Side-chain substitutions in a nanobody modelled against a Mug135-like domain

The site on the Mug135-like C-terminal domain-containing protein of Phlebopus sp. FC_14 posed a problem of mixed chemistry. One helix interleaved carboxylates with aliphatic side chains, and a nearby, largely nonpolar stretch carried an aspartate in its connecting loop. A binder had to cover the nonpolar surface without stranding these charges away from water. No binding was measured, and every structure and outcome described here came from computational prediction.

Target sequence: MLFQQQQDQRFINVEARLDNTEARLDNMEAMLDNVEARLVDVTEISYQAFNRGCGDGTRVRYKIIPFRMPDGALALPQQFGLPLLVDVDIIEDLTDEQLNSYLDHYHVGRAGNLLRQTKIARLKGFVGCARRRDVPA

Starting nanobody (VHH, 117 residues): QVQLQESGGGLVEAGGSLRLSCLGSGLTFRIKFMGWFRQAPGKEREFVASITSKTGKTNYADSVKGRFTISRDNAKNTVYLQMSSLKPEDTAVYYCAGYGYFLRQVWGQGTQVTVSS

Backbone model:
């Protein structure tokens, strides 16, 4: 009787400690999600600023801005079969499907009937490419 | 050792179905989302489908939407890809991948899917 009550209490105590450990792990995961989200924000701003200094990207290539997936996970554009946007020529040569995919994954937004030229300008703006396609033919 | 192991590939006739499985074991970091990718001979690897670990939210490539379904069994630590209405252009090696924090990732060795006409 007394031995069984002591064993029952030990099981209850172990279960309580496991529950506390699980709660602490959940809290740590939430903190990691927040830290990663902030790093993505800082990386995006920093890479956009760097890219503004690269002109057309042909001499110093643009830095690749990662995608933010649902639940805050990061992914790279090449994992979605997309070419890396390392210069202005690649951006202008995207297929309509690739262009739409980039706008969607970067959350830049597009209306269904936007002109291709407008979509290109929005993507250039997001990447940090400040120069227009005003290069003389 | 192997952290992600694909299975379920094989030869199937057009219009047929296959179910791919991806078993995770010995993982060294928490996975935020799991995905399937494929690579046909002479082509670049392309995204097929993904599922987030926390909310179970799914995403699909346009080429497979409505034909493929990704799902997860947390008790078995397994992710599935149910492929239906298969076409010869679905022929590829299919890879399972897991993505963690800070761009950490792990890949399986791949399983061959061949769809005959």
């Amino acid at each position: 009787m007394l031995f069984q009550q002591q064993q029952d209490q030990r099981f209850i105590n172990v279960e309580a400690r496991l529950d506390n450990t699980e709660a602490r792990l959940d809290n740590m995961e939430a903190m990691l999600d927040n830290v990663e989200a902030r790093l993505v924000d800082v990386t995006e701003i920093s890479y956009q600023a760097f890219n503004r200094g690269c002109g057309d990207g042909t001499r110093v290539r643009y830095k690749i801005i990662p995608f933010r997936m649902p639940d805050g996970a990061l992914a790279l554009p090449q994992q979605f079969g997309l070419p890396l946007l390392v210069d202005v020529d690649i951006i202008e040569d995207l297929t309509d499907e690739q262009l739409n995919s980039y706008l969607d994954h970067y959350h830049v937004g597009r209306a269904g009937n936007l002109l291709r030229q407008t979509k290109i300008a929005r993507l250039k703006g997001f990447v940090g490419c400040a120069r227009r396609r005003d290069v003389p033919a | 050792q192997v952290q992600l192991q694909e299975s379920g590939g094989g030869l199937v006739e057009a219009g047929g179905s296959l179910r791919l499985s991806c078993l995770g074991s010995g993982l060294t970091f928490r996975i935020k989302f799991m995905g399937w990718f494929r690579q046909a001979p002479g082509k670049e690897r392309e995204f097929v489908a993904s599922i987030t670990s926390k909310t179970g939210k799914t995403n699909y490539a346009d080429s497979v939407k409505g034909r493929f379904t990704i799902s997860r069994d947390n008790a078995k630590n397994t992710v599935y890809l149910q492929m239906s209405s298969l076409k010869p252009e679905d022929t590829a090696v299919y890879y399972c991948a897991g993505y963690g924090y800070f761009l950490r990732q792990v890949w399986g060795q791949g399983t061959q899917v061949t769809v005959s006409s």

Residues were numbered sequentially along each chain, not by an antibody scheme. Each design made one substitution in the binder and was compared with the reference, the best design up to that point.

(1) Changing phenylalanine 102 to leucine in CDR3 left predicted affinity essentially unchanged. Phe102 had lain against Val35, Glu36 and Leu39 of the target helix, with a hydrogen bond from its backbone to Glu36. Leu102 kept the bond and the Glu36 packing but lost the other contacts, suggesting that a smaller nonpolar group could suffice. The starting design remained the reference.

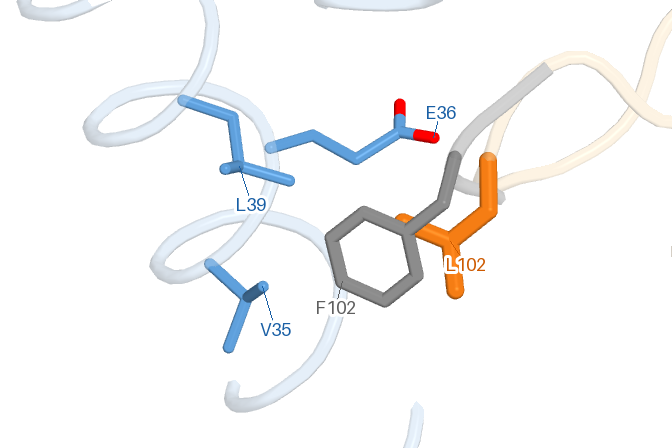
Phenylalanine 102 to leucine beside target Val35, Glu36 and Leu39, with the old side chain gray, the new one orange and target residues blue. Dashes in these pictures mark polar contacts in a single prediction; only those that persist from model to model count as bonds in the text.

(2) With phenylalanine 33 to alanine in CDR1, predicted affinity decreased. The ring had covered target Met69 and Ala73, whereas the alanine design could not be placed reliably on the target. Loss of that nonpolar cover was a possible cause in this background, and Phe33 was retained.

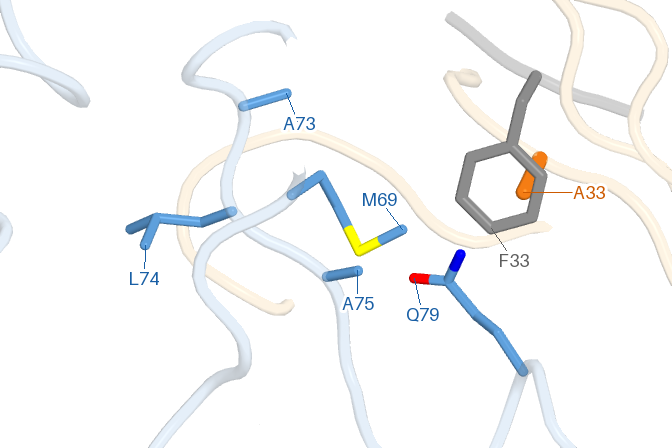
Phenylalanine 33 to alanine, with target Met69, Ala73, Leu74, Ala75 and Gln79.

(3) The design with tyrosine 101 to arginine in CDR3 outperformed the reference in silico. Tyr101 had rested against target Leu32, Asp33 and Glu36 and hydrogen-bonded to Asp33. Arg101 formed a salt bridge with Asp33, still contacted Leu32 and Glu36, and reached Glu29, bonding to its backbone. A long aliphatic stem ending in a positive charge probably suited this partly greasy, partly acidic helix. Binder Lys54 also gained a backbone hydrogen bond to target Asp71, while binder Lys32 lost its bond to target Gly72. This design became the reference.

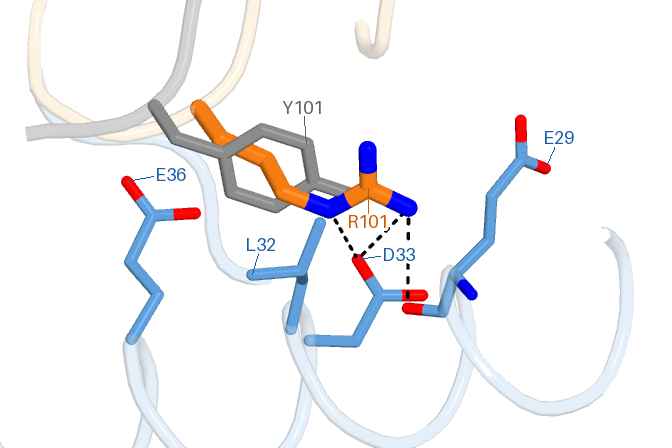
Tyrosine 101 to arginine, with target Glu29, Leu32, Asp33 and Glu36.

(4) Predicted affinity decreased with phenylalanine 102 to asparagine. The small amide only grazed target Glu36, losing the backbone hydrogen bond and the packing against Val35 and Leu39. Binder Arg30 also switched its salt bridge from target Glu29 to Asp26. A polar group seemed a poor match for this aliphatic patch, and Phe102 stayed.

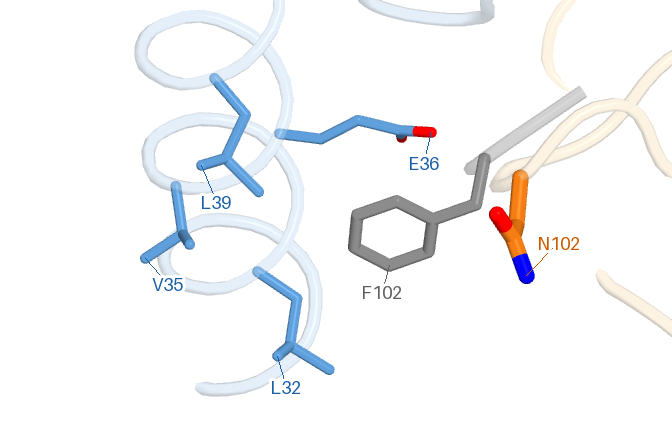
Phenylalanine 102 to asparagine, with target Leu32, Val35, Glu36 and Leu39.

(5) Changing phenylalanine 102 to arginine caused a large decrease in predicted affinity. No dependable binding arrangement emerged, so the new contacts could not be assessed. Although target Glu36 was close, the position also faced Val35 and Leu39, where a charged group was presumably costly to bury. The reference was unchanged.

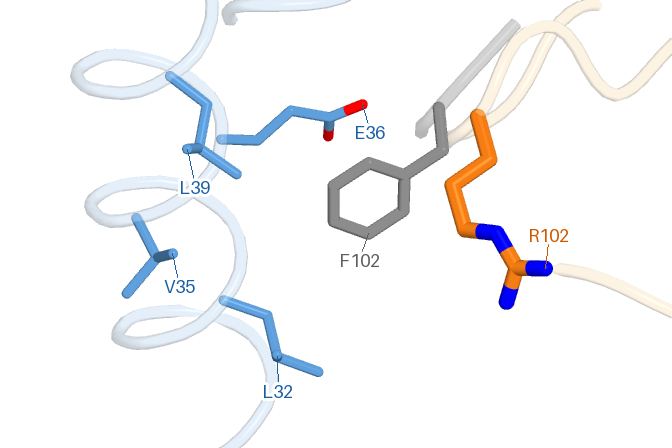
Phenylalanine 102 to arginine, with target Leu32, Val35, Glu36 and Leu39.

(6) The design with arginine 30 to tyrosine in CDR1 underperformed in silico. Arg30 had lain against target Glu29 and formed a salt bridge with it, while Tyr30 made no persistent contact with the target. The lost charge pairing was the likely cost, and Arg30 was kept.

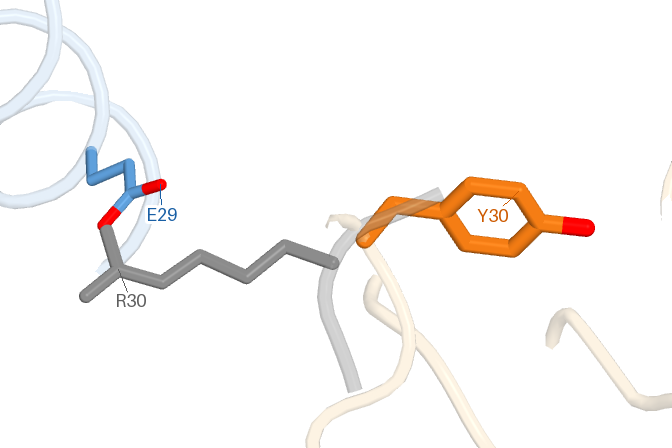
Arginine 30 to tyrosine, with target Glu29.

(7) With threonine 52 to glycine in CDR2, predicted affinity increased greatly. Thr52 had contacted target Pro70 and Asp71 and hydrogen-bonded to the latter, whereas Gly52 only brushed them. Its neighbours gained contacts instead, binder Phe33 with Pro70 and binder Thr55 with Asp71. Removing the side chain may have let CDR2 settle around the target loop, outweighing the lost bond and the lost packing of binder Arg101 and Phe102 against target Glu36 and Leu39, respectively. This design, carrying Gly52 and Arg101, became the reference.

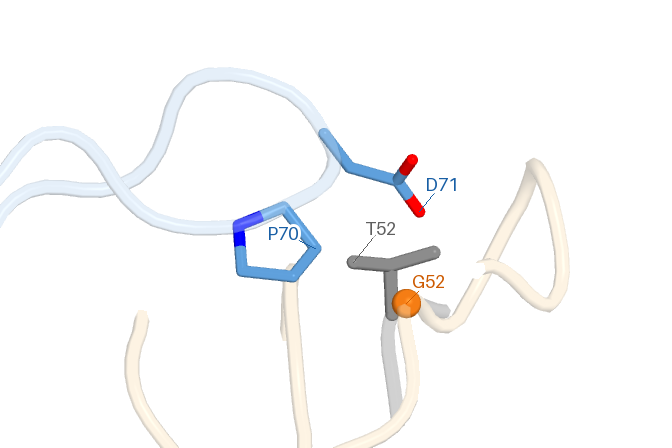
Threonine 52 to glycine, with target Pro70 and Asp71.

(8) Changing glycine 52 to isoleucine sharply decreased predicted affinity. Ile52 pressed against target Pro70, but binder Phe33 lost its own contact there, and binder Lys32 and Arg45 lost hydrogen bonds to the backbones of target Asp71 and Gly81. Gains elsewhere, including a salt bridge from binder Arg101 to target Glu29, did not compensate. The branched side chain probably obstructed the close fit allowed by Gly52, which was retained.

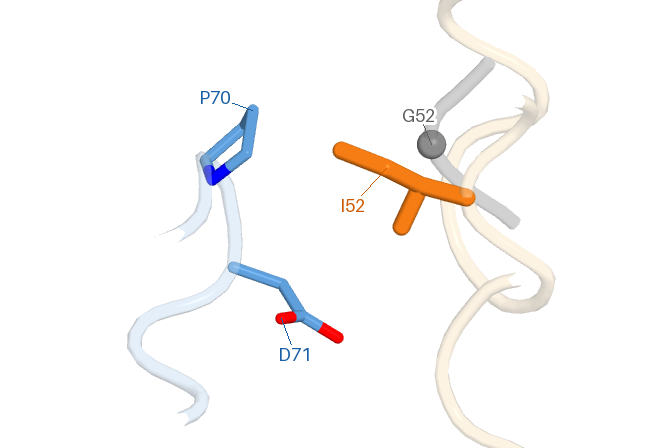
Glycine 52 to isoleucine, with target Pro70 and Asp71.

(9) The design with serine 53 to proline in CDR2 underperformed by a wide margin in silico. The Ser53 backbone had hydrogen-bonded to target Asp71, and the proline design yielded no reliable complex. Proline lacks an amide hydrogen and restricts backbone geometry, either of which could have disrupted the hold on Asp71. Ser53 remained.

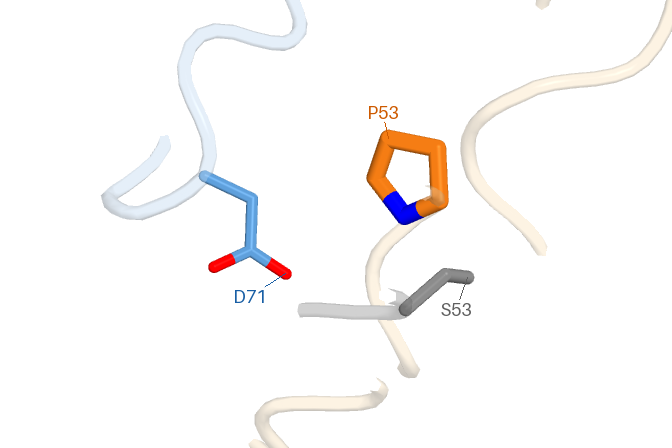
Serine 53 to proline, with target Asp71.

(10) Arginine 30 to tyrosine, now in the Gly52 background, decreased predicted affinity. As before, the packing and salt bridge with target Glu29 disappeared, and tyrosine found no stable partner. Binder Arg101 regained contact with target Glu36, evidently too little to offset the loss. The reference stood.

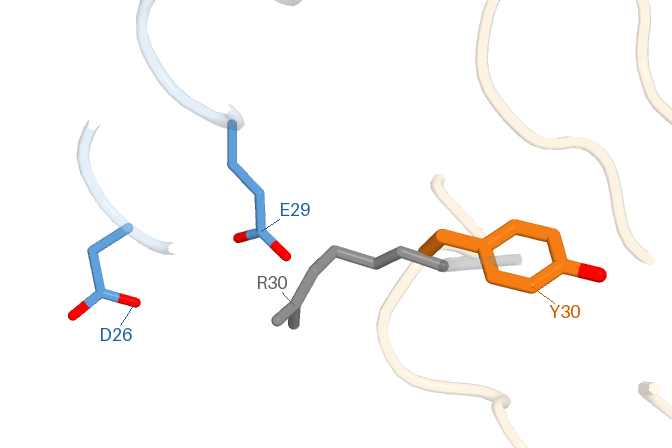
Arginine 30 to tyrosine, with target Asp26 and Glu29.

(11) The design with phenylalanine 102 to leucine in the Gly52 background performed on a par with the reference in silico. Leu102 gave up the contact with target Val35 but preserved the packing and backbone hydrogen bond with Glu36, which also gained a salt bridge from binder Lys32. Aromaticity again appeared dispensable, but with no clear gain Phe102 was kept.

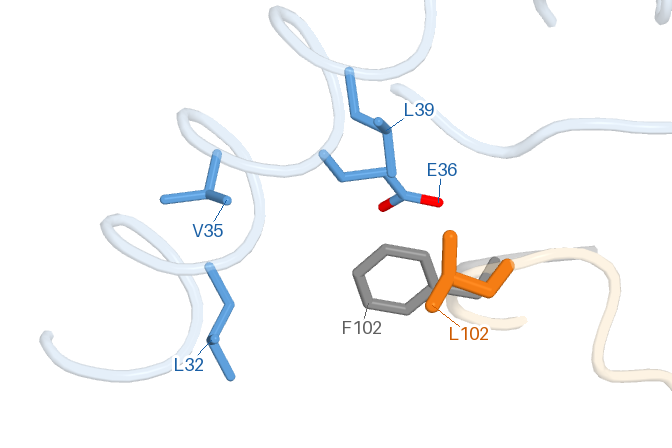
Phenylalanine 102 to leucine, with target Leu32, Val35, Glu36 and Leu39.

(12) Predicted affinity decreased with glutamine 105 to glutamate in CDR3. Both residues hydrogen-bonded to target Gln79, so the contacts did not explain the difference. An added negative charge near an acidic surface may have been unfavorable. Gln105 was retained.

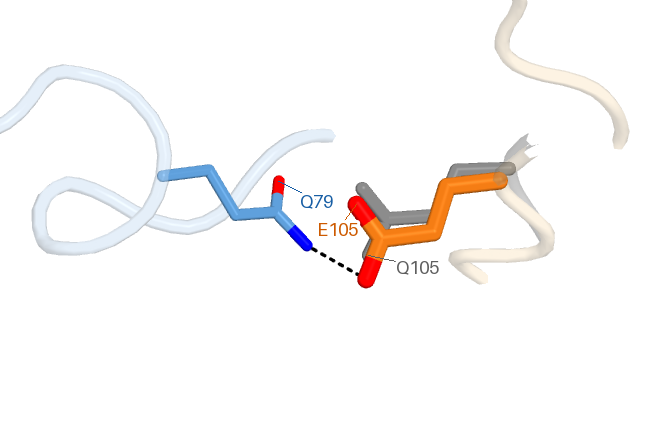
Glutamine 105 to glutamate, with target Gln79.

(13) With glycine 52 to asparagine, predicted affinity decreased steeply. Asn52 made only marginal contact with target Asp71, and the binder shifted on the target. Framework residue Phe47 gained contacts with target Gln79 and Gly81, and binder Asn59 with target Phe80, but binder Lys32 lost its hold on target Asp71 and Ala73. Since threonine, isoleucine and asparagine all trailed glycine, space or backbone freedom seemed to matter more than polarity. Gly52 stayed.

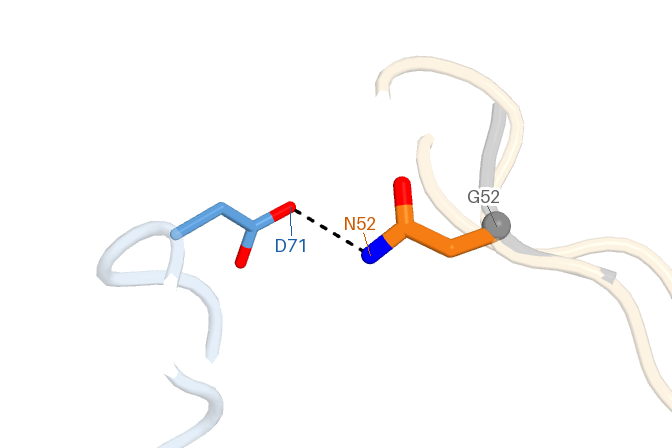
Glycine 52 to asparagine beside target Asp71, with the old binder superimposed on the new pose.

(14) The design with phenylalanine 102 to valine underperformed in silico. Val102 kept the backbone hydrogen bond to target Glu36 but packed against neither Glu36 nor Val35. Binder Arg101 lost contact with target Glu29, although binder Lys32 gained a salt bridge to Glu36. Comparison with leucine suggested that the side chain needed reach as well as nonpolar character. The reference was kept.

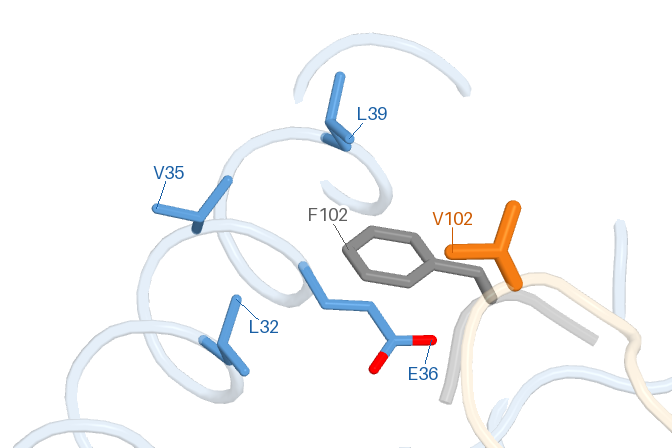
Phenylalanine 102 to valine, with target Leu32, Val35, Glu36 and Leu39.

(15) Changing threonine 55 to glycine in CDR2 decreased predicted affinity. Thr55 had lain against target Asp71 and hydrogen-bonded to it through both backbone and side chain, whereas Gly55 scarcely met it. A new hydrogen bond from binder Ser53 to Asp71 apparently did not replace these interactions, and Thr55 was retained.

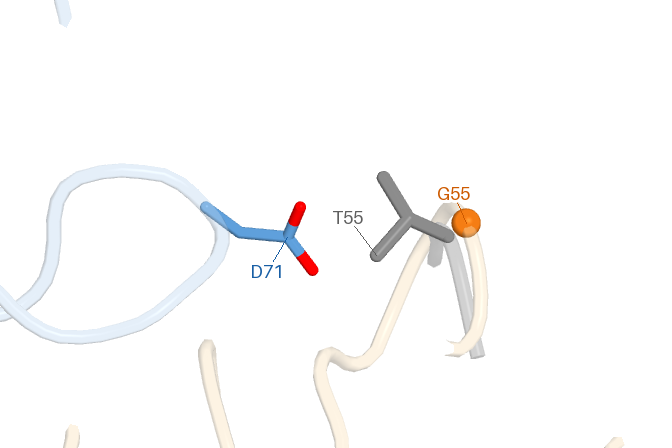
Threonine 55 to glycine, with target Asp71.

(16) With phenylalanine 33 to alanine, now alongside Gly52 and Arg101, predicted affinity increased. Phe33 had covered target Met69, Pro70 and Ala73, while Ala33 contacted only Pro70. Binder Ser50 joined it there, and binder Tyr99 exchanged its packing against target Gln79 for Met69. Binder Lys32 gained a salt bridge to target Glu36 while losing contact with Asp71 and Ala73. Neighbours thus seemed able to take over from the ring. The opposite outcome in design 2 indicated a dependence on background, although the roles of Gly52 and Arg101 were not separated. This design became the reference.

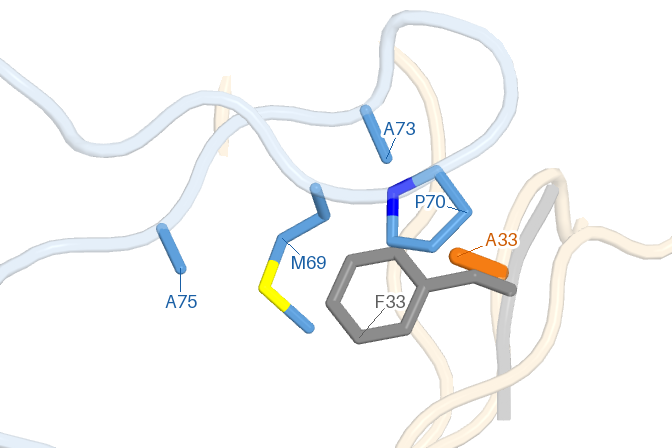
Phenylalanine 33 to alanine, with target Met69, Pro70, Ala73 and Ala75.

Design 16 was the best overall, combining tyrosine 101 to arginine, threonine 52 to glycine and phenylalanine 33 to alanine. It far outperformed the starting design in silico, and its interface was predicted with confidence.

Final sequence: QVQLQESGGGLVEAGGSLRLSCLGSGLTFRIKAMGWFRQAPGKEREFVASIGSKTGKTNYADSVKGRFTISRDNAKNTVYLQMSSLKPEDTAVYYCAGYGRFLRQVWGQGTQVTVSS

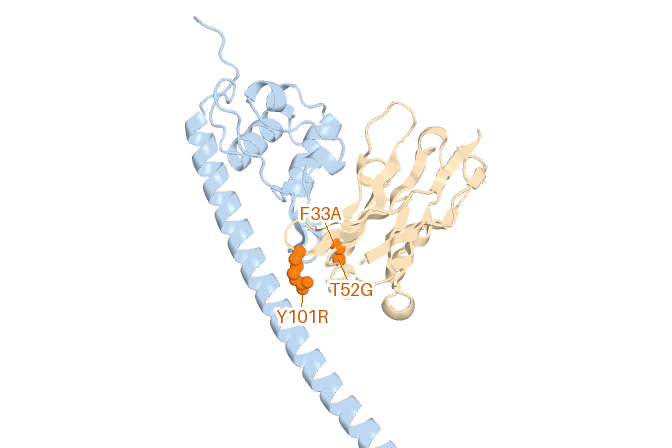
The final complex, with the target pale blue, the binder pale orange and side chains that differ from the start shown as orange spheres.

Along the target's acidic helix, the predictions favored positive charge, with binder Arg101 pairing with Asp33 and binder Lys32 with Asp33 and Glu36. Arginine was also preferred to tyrosine at binder position 30, although its salt bridge to Glu29 was not seen in the final model. The patch around target Val35 and Leu39 called for a sizeable nonpolar residue at binder position 102, either phenylalanine or leucine, and disfavored valine, asparagine and arginine.

At the target's Pro70 and Asp71, the predictions favored a close-fitting CDR2, with glycine at 52, backbone hydrogen bonds from 53 to 55, and threonine at 55. Alanine at binder position 33 was favored only in the background containing Gly52 and Arg101. Binder Tyr99 and Leu103 covered the target's nonpolar strands, and framework Phe37 and Phe47 met target Phe80, though none of these was varied. The remaining features to avoid, according to the predictions, were a side chain at binder position 52, proline at 53, glycine at 55 and glutamate in place of the neutral Gln105.